Tuning a nanobody against a Streptomyces DUF3887 protein

The target is a DUF3887 domain-containing protein from Streptomyces: MSHNGIARGGKRRLTRAVGTVALAVSALLPAQGSALAASQDDTIALQTLDDIVKGDYTAATAHFDATVRRQLPPDALKKAWRNYEAQFGDYRSHQNPKDVAFGQFTVVSVPLRMAHGPGEFRVSFDRAGAIAGLFFLKPGT

The starting nanobody, numbered sequentially along its chain, is: QVQLQESGGGLVQAGGSLRLSCAVSGITVSLNNMYWYRQAPGKQRELVAIITSDGRISYADSAKGRFTISRDNTKNTVYLQMDNLKPEDTAVYYCNALSIGQEYWGQGTQVTVSS

Folding the sequences together gives this model.
Amino acid sequence: MSHNGIARGGKRRLTRAVGTVALAVSALLPAQGSALAASQDDTIALQTLDDIVKGDYTAATAHFDATVRRQLPPDALKKAWRNYEAQFGDYRSHQNPKDVAFGQFTVVSVPLRMAHGPGEFRVSFDRAGAIAGLFFLKPGT
Amino acid sequence: QVQLQESGGGLVQAGGSLRLSCAVSGITVSLNNMYWYRQAPGKQRELVAIITSDGRISYADSAKGRFTISRDNTKNTVYLQMDNLKPEDTAVYYCNALSIGQEYWGQGTQVTVSS
Repeated sequence: MSHNGIARGGKRRLTRAVGTVALAVSALLPAQGSALAASQDDTIALQTLDDIVKGDYTAATAHFDATVRRQLPPDALKKAWRNYEAQFGDYRSHQNPKDVAFGQFTVVSVPLRMAHGPGEFRVSFDRAGAIAGLFFLKPGT
Repeated sequence: QVQLQESGGGLVQAGGSLRLSCAVSGITVSLNNMYWYRQAPGKQRELVAIITSDGRISYADSAKGRFTISRDNTKNTVYLQMDNLKPEDTAVYYCNALSIGQEYWGQGTQVTVSS
């Protein structure tokens, strides 16, 4: 008697804020759409945010693809975060991630609470789960 | 610094075509991800098309097969070719350059598609 393959859960829901997205990727990968990949993307986005907030900018770059690593070495990432805090005040907390599929990318949006108002940490993931874009933004764009 | 200026909008009949241009200064188009967004009256701004720094392209489902994003690195300009236009494409179209820690937007160009 043969047994069934693996049952899959439903697709990750598009939640979203109208189309504010940022992406970059150079590698070609087989297409595998998945709610499972999106769950791991959320974990990596939150780990990356935690590393940034605690000042471990080397650890924060662990999942960058080659393009983002070139554009955002640890010193550049540190400068970007400090500039963001200069505009929005010290980091206070974050809320749950929200994911949006956009073609070959998954965009993870993490709402932030900053001392001077709300912010957003936005991370784009390619199909391999590498970070293809990373931004500190004003919310509601 | 950074400036983006959209042009090429206007009034067009359904089934027609327009080409939008986004002239960019202050940043290099080929080193940044570039985007087209649109906002129809009473709706939130929605992403229409992406071209990444390494040349990868994606479209919203509503744009696939009708719209083509491209760039001319010599002119530092991004284009949106819009074919087979529909009244639902009526919106203000915005060029966007999302860079590290900042978003850069143009002022927008109106596209009106009459039936």

Every structure and every claim about binding here comes from computational prediction, not from measurement.

What happens when the nanobody takes N33->L/I50->M/R56->L? N33, in CDR1, has no steady contact with the target. In CDR2, I50 rests on target F102, and R56 lies against target Q104 and F105. Predicted affinity is lower, so the starting sequence remains the working design. The variant has no reliable pose, and the loss cannot be traced to any one of the three changes.

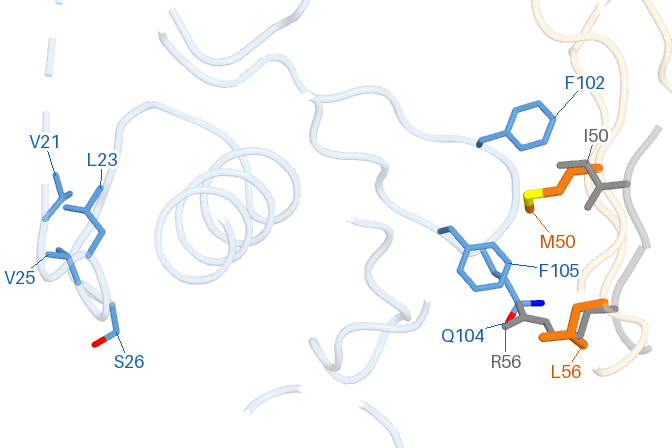
R56->L and I50->M near target F102, Q104 and F105, with old side chains in gray, new ones in orange and target residues in blue. Each close-up shows one of several predicted models, with close polar atoms joined by dashes; a bond that most other predictions lack is treated as absent in the text.

How does D54->S do? This CDR2 aspartate makes no consistent contact with the target. Serine lowers predicted affinity and is dropped. The nanobody can no longer be placed with confidence, and with no contact to lose, the interface offers no explanation.

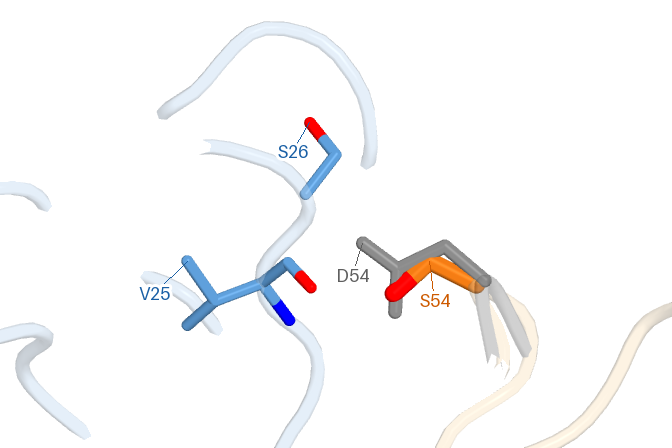
D54->S, laid onto the earlier design's pose, near target V25 and S26.

And D54->W, which puts a large aromatic ring at the same uncommitted position? Predicted affinity is again lower, with no dependable pose, and D54 stays. Since a small and a large replacement both fall short, size alone is an unlikely cause. The aspartate may help shape the loop.

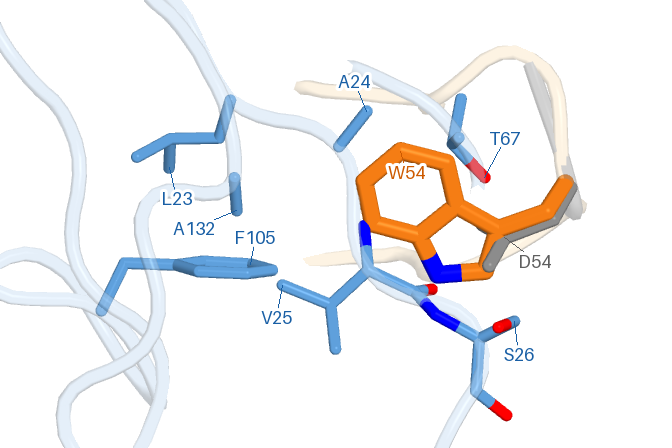
D54->W, laid onto the earlier design's pose, with target T67, F105 and A132 among the residues drawn.

What about S58->A/I100->L/G101->A? S58 in CDR2 sits against target F102. In CDR3, I100 leans on target L72, while G101 only grazes target F136. Predicted affinity is higher, and all three changes enter the working design.

The nanobody shifts its pose. A58 now meets both target F102 and F105, A101 settles against target F136, and L100 lightly brushes target Q71, L72, A76 and A80. Small nonpolar side chains plausibly suit those aromatic rings, but the credit belongs to the changes as a group.

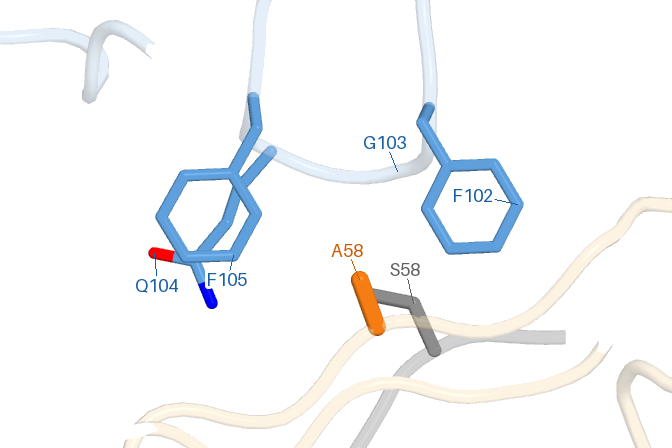
S58->A beside target F102, G103, Q104 and F105.

What does I50->Y do in CDR2, where the isoleucine rests on target F102? It gives lower predicted affinity and is set aside. The tyrosine reaches target F105 as well as F102, so touching more is evidently not enough. Its rigid ring and hydroxyl may fit less comfortably between the two proteins than isoleucine does.

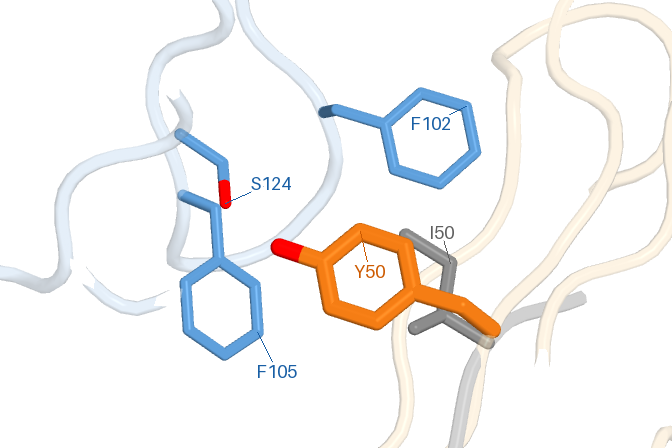
I50->Y with target F102, F105 and S124.

How does CDR3 respond to E103->S? In the working design, this glutamate lies across target F135 and L137. Predicted affinity comes out higher, and the serine is kept.

S103 holds on to target F135 alone, but its neighbors engage more closely. Nanobody L98 gains target G133 and L134, and A101 forms a backbone-to-backbone hydrogen bond with target F136. Removing an acidic group from this greasy patch may let the loop settle against the target strand.

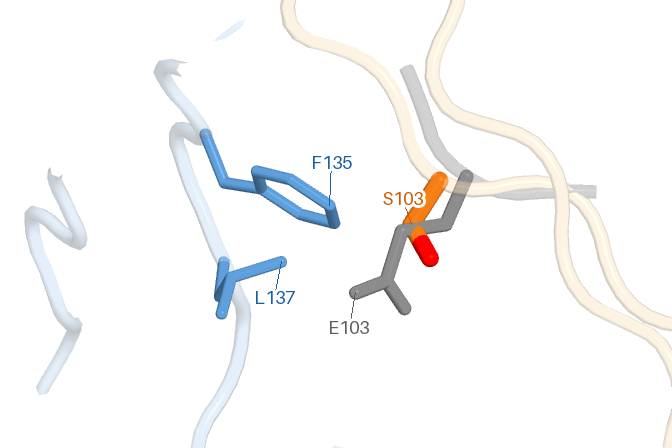
E103->S next to target F135 and L137.

What comes of S99->R, at a CDR3 position with no lasting target contact? The result is higher predicted affinity, so R99 joins the working design. The arginine has no steady partner on the target either. Meanwhile, nanobody L98 loses target G133 and A101 loses target L72. The contacts do not explain this gain.

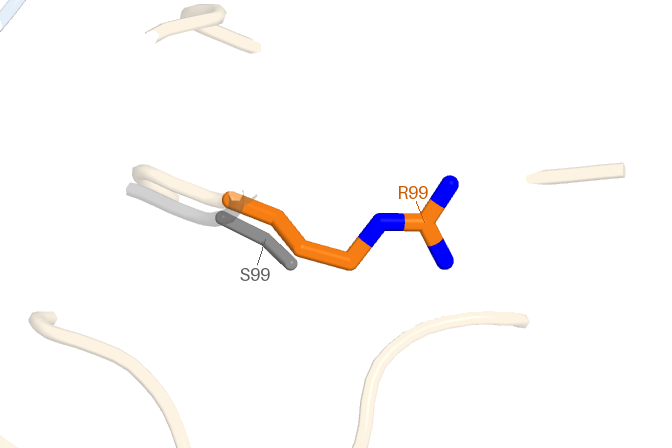
S99->R, with no target residue close enough to be drawn.

Does L31->T make a difference? This CDR1 leucine is joined to target Q71 by a backbone hydrogen bond. Predicted affinity is essentially unchanged, and the working design keeps its leucine. Threonine preserves the same bond, as one might expect of a contact that depends on the main chain.

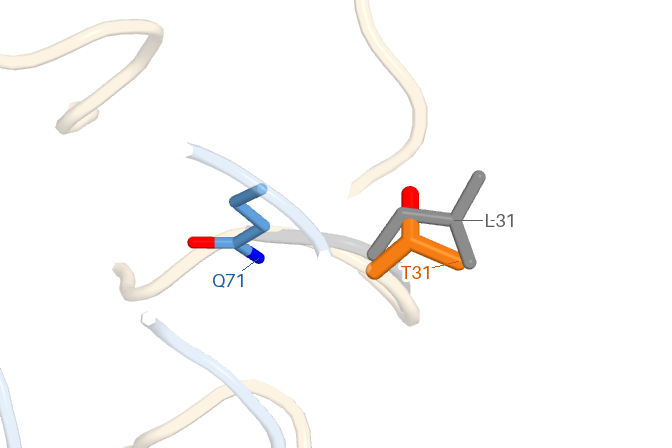
L31->T beside target Q71.

What happens with Y35->N in CDR1, where the tyrosine presses against target F135? Predicted affinity is lower, and Y35 is retained. The asparagine finds no stable contact, the pose moves, and nanobody S103 also comes away from target F135. A short polar side chain probably cannot replace the broad surface that one aromatic ring offers another.

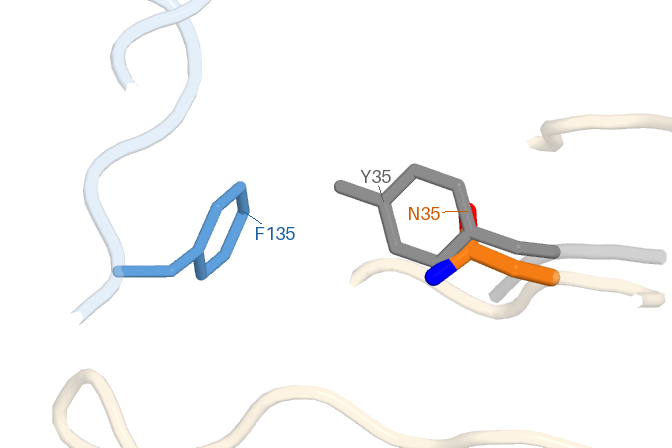
Y35->N near target F135.

How does S53->G fare? The CDR2 serine makes a hydrogen bond with target Q71. With glycine, predicted affinity is higher, and the change is carried forward.

G53 only skims target T67, while nanobody L98 regains its contact with target G133. The serine's hydrogen bond is apparently dispensable. Glycine may give the loop more room or more backbone freedom beside the target helix.

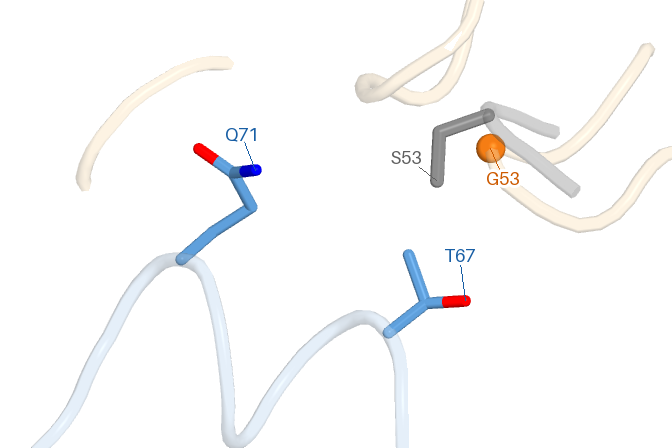
S53->G with target T67 and Q71.

What about L98->A? This CDR3 leucine covers target G133, L134 and F135 along a strand. Predicted affinity is higher once more, and A98 becomes part of the working design.

The alanine keeps only target F135, and the contacts around it rearrange. Nanobody N32 now lies against target Q71. L100 trades target L72 for A76 and K79, and A101 lets go of target L134. The leucine's bulk may have been keeping the surrounding loops from their better fit against the target helices.

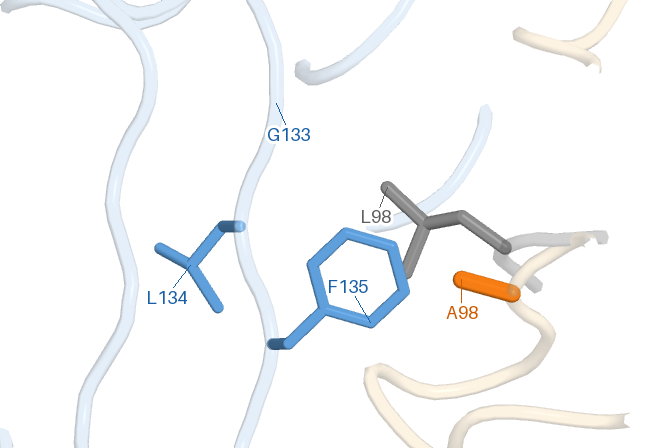
L98->A along target G133, L134 and F135.

What does CDR2 make of D54->S/I57->T/A58->G? D54 now just brushes target T67, I57 has a backbone hydrogen bond to target Q104, and A58 nestles against target F102 and F105. Predicted affinity is much lower, and none of the changes is kept.

S54 and T57 keep their predecessors' contacts, but G58 hardly reaches the two rings. A new hydrogen bond from nanobody Y37 to target R122 does not compensate. Losing the alanine's methyl group is a plausible cause, although D54->S was also unfavorable alone and this round cannot separate the effects.

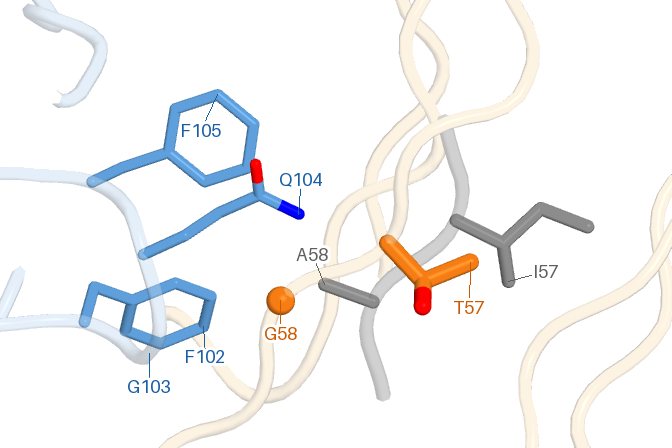
A58->G and I57->T beside target F102, G103, Q104 and F105.

How does L100->S work out? The CDR3 leucine lies on a target helix, against A76, K79 and A80. Serine brings lower predicted affinity, so the leucine stays. S100 makes only glancing contact with target L72 and A80. Two alanines and the carbon stem of a lysine form a largely nonpolar surface, which serine is probably too short and polar to cover.

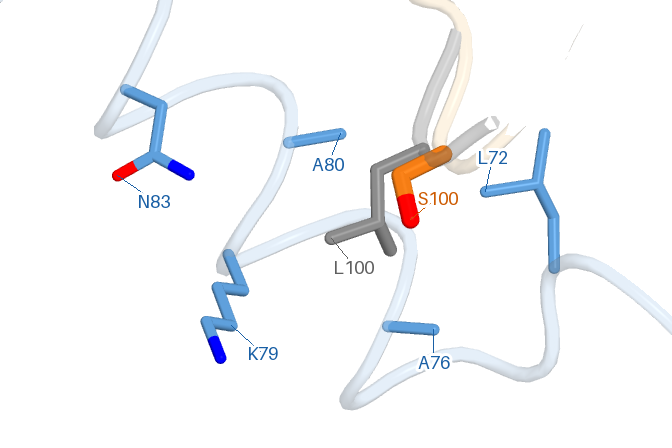
L100->S with target L72, A76, K79, A80 and N83.

What follows from N32->W, where the CDR1 asparagine rests against target Q71? Predicted affinity is far lower, and the tryptophan is discarded. No trustworthy pose emerges, so there are no new contacts to read. The large ring may simply lack room beside the target helix.

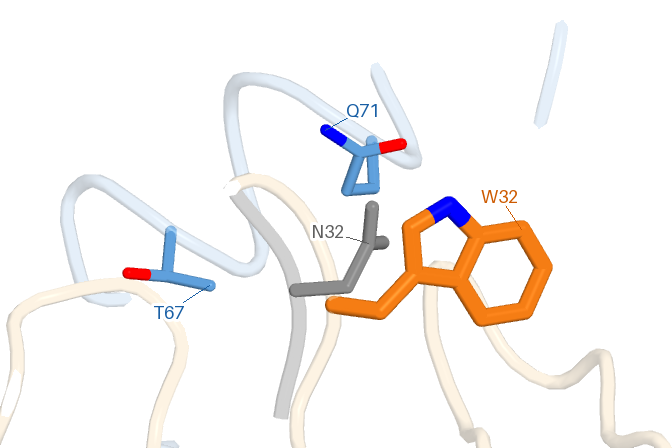
N32->W, laid onto the earlier design's pose, near target T67 and Q71.

And S103->R, at the CDR3 serine that touches target F135? Predicted affinity is about the same, and the working design keeps S103.

The arginine extends over target F135, L137 and T141, but it also brings its positive charge close to target R122. Extra packing and repulsion may cancel. A long side chain is therefore tolerated here, which suggests that length alone was not the glutamate's problem.

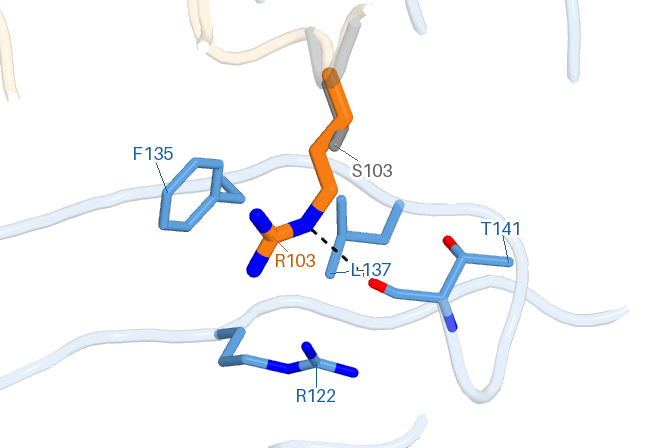
S103->R among target R122, F135, L137 and T141.

What is the effect of G53->K/R56->H/Y59->F, all in CDR2? G53 and Y59 lightly touch target T67 and F102, respectively. R56 by now forms salt bridges with target D65 and D126 and lies against target F105. Predicted affinity is much lower, leaving the working design as it was.

The variant cannot be positioned reliably. Histidine is shorter than arginine and mostly uncharged, so it would struggle to keep the salt bridges, and lysine could crowd the space at position 53. Neither explanation is tested separately.

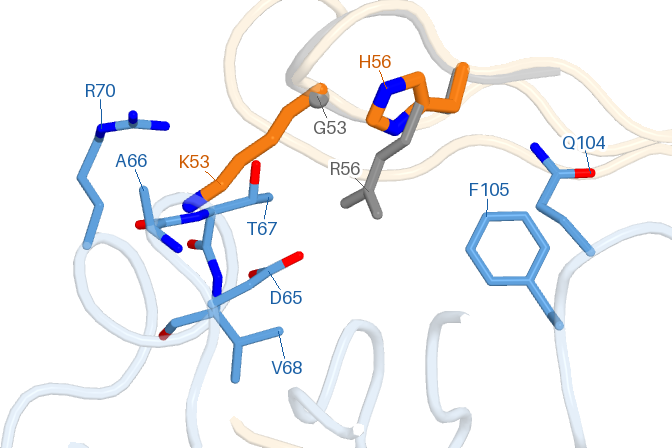
R56->H and G53->K, laid onto the earlier design's pose, with target D65, T67, Q104 and F105 among the residues drawn.

How does Y35->Q turn out, with the CDR1 tyrosine still seated on target F135? Predicted affinity is lower by a wide margin, and the tyrosine remains.

The glutamine scarcely meets target F135. Nanobody A101 picks up target L134, but N32 loses target Q71, and L100 loses target A76 and K79. As with asparagine, an amide seems a poor substitute for the ring, which may help position the rest of the interface.

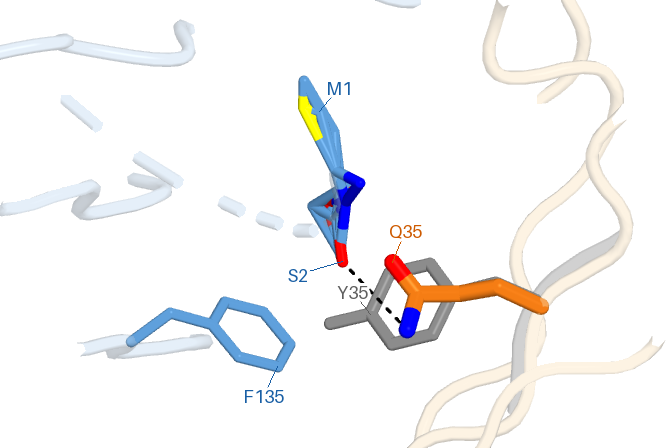
Y35->Q with target F135, M1 and S2.

What about Y35->F/G53->R/A58->T? Y35 in CDR1 contacts target F135, while in CDR2, G53 grazes target T67 and A58 sits against target F102 and F105. The combination has far lower predicted affinity and is not adopted.

No credible pose is found. Phenylalanine preserves the ring at position 35 but lacks its hydroxyl, and the other two changes add bulk where small residues have done well. Any of them could be responsible, so this does not show whether phenylalanine alone would be tolerated.

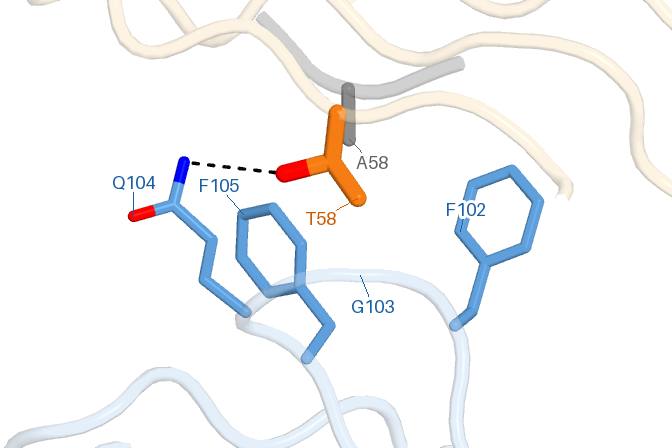
A58->T beside target F102, G103, Q104 and F105.

The best design overall carries S53->G/S58->A/L98->A/S99->R/I100->L/G101->A/E103->S. Its predicted affinity is far higher than that of the starting nanobody, and its interface is modelled with confidence. Its sequence is: QVQLQESGGGLVQAGGSLRLSCAVSGITVSLNNMYWYRQAPGKQRELVAIITGDGRIAYADSAKGRFTISRDNTKNTVYLQMDNLKPEDTAVYYCNAARLAQSYWGQGTQVTVSS

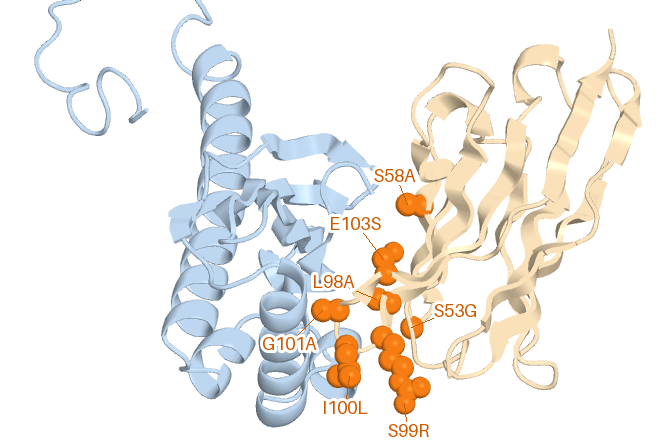
The whole final complex, with the target in pale blue, the nanobody in pale orange and side chains that differ from the start as orange spheres.

The predictions favor a binder that covers two aromatic patches on this target. Target F102 and F105 are met by the modestly sized side chains of nanobody L47, I50, T52, A58 and A60. Alongside them, nanobody R56 supplies a long, positive side chain for target D65 and D126, and I57 makes a backbone hydrogen bond to target Q104. At the other patch, target F135 is best served by the ring of nanobody Y35, with small residues at 98 and 101 and either serine or arginine at 103. Nanobody A101 also pairs its backbone with target F136, and N33 hydrogen-bonds to the backbone of target A132.

Against the target helices, the predictions favor a nonpolar leucine at nanobody position 100 for target A76, K79 and A80, a compact asparagine at 32 for target Q71, and glycine at 53. They also prefer aspartate at 54 and arginine at 99, for reasons the contacts leave open. The things they argue against are amides at 35, tryptophan at 32, tyrosine at 50, serine at 100, leucine at 98 and glutamate at 103. On this surface, the favored side chain is often the one that leaves its neighbors room to fit, even when a larger one would touch more of the target.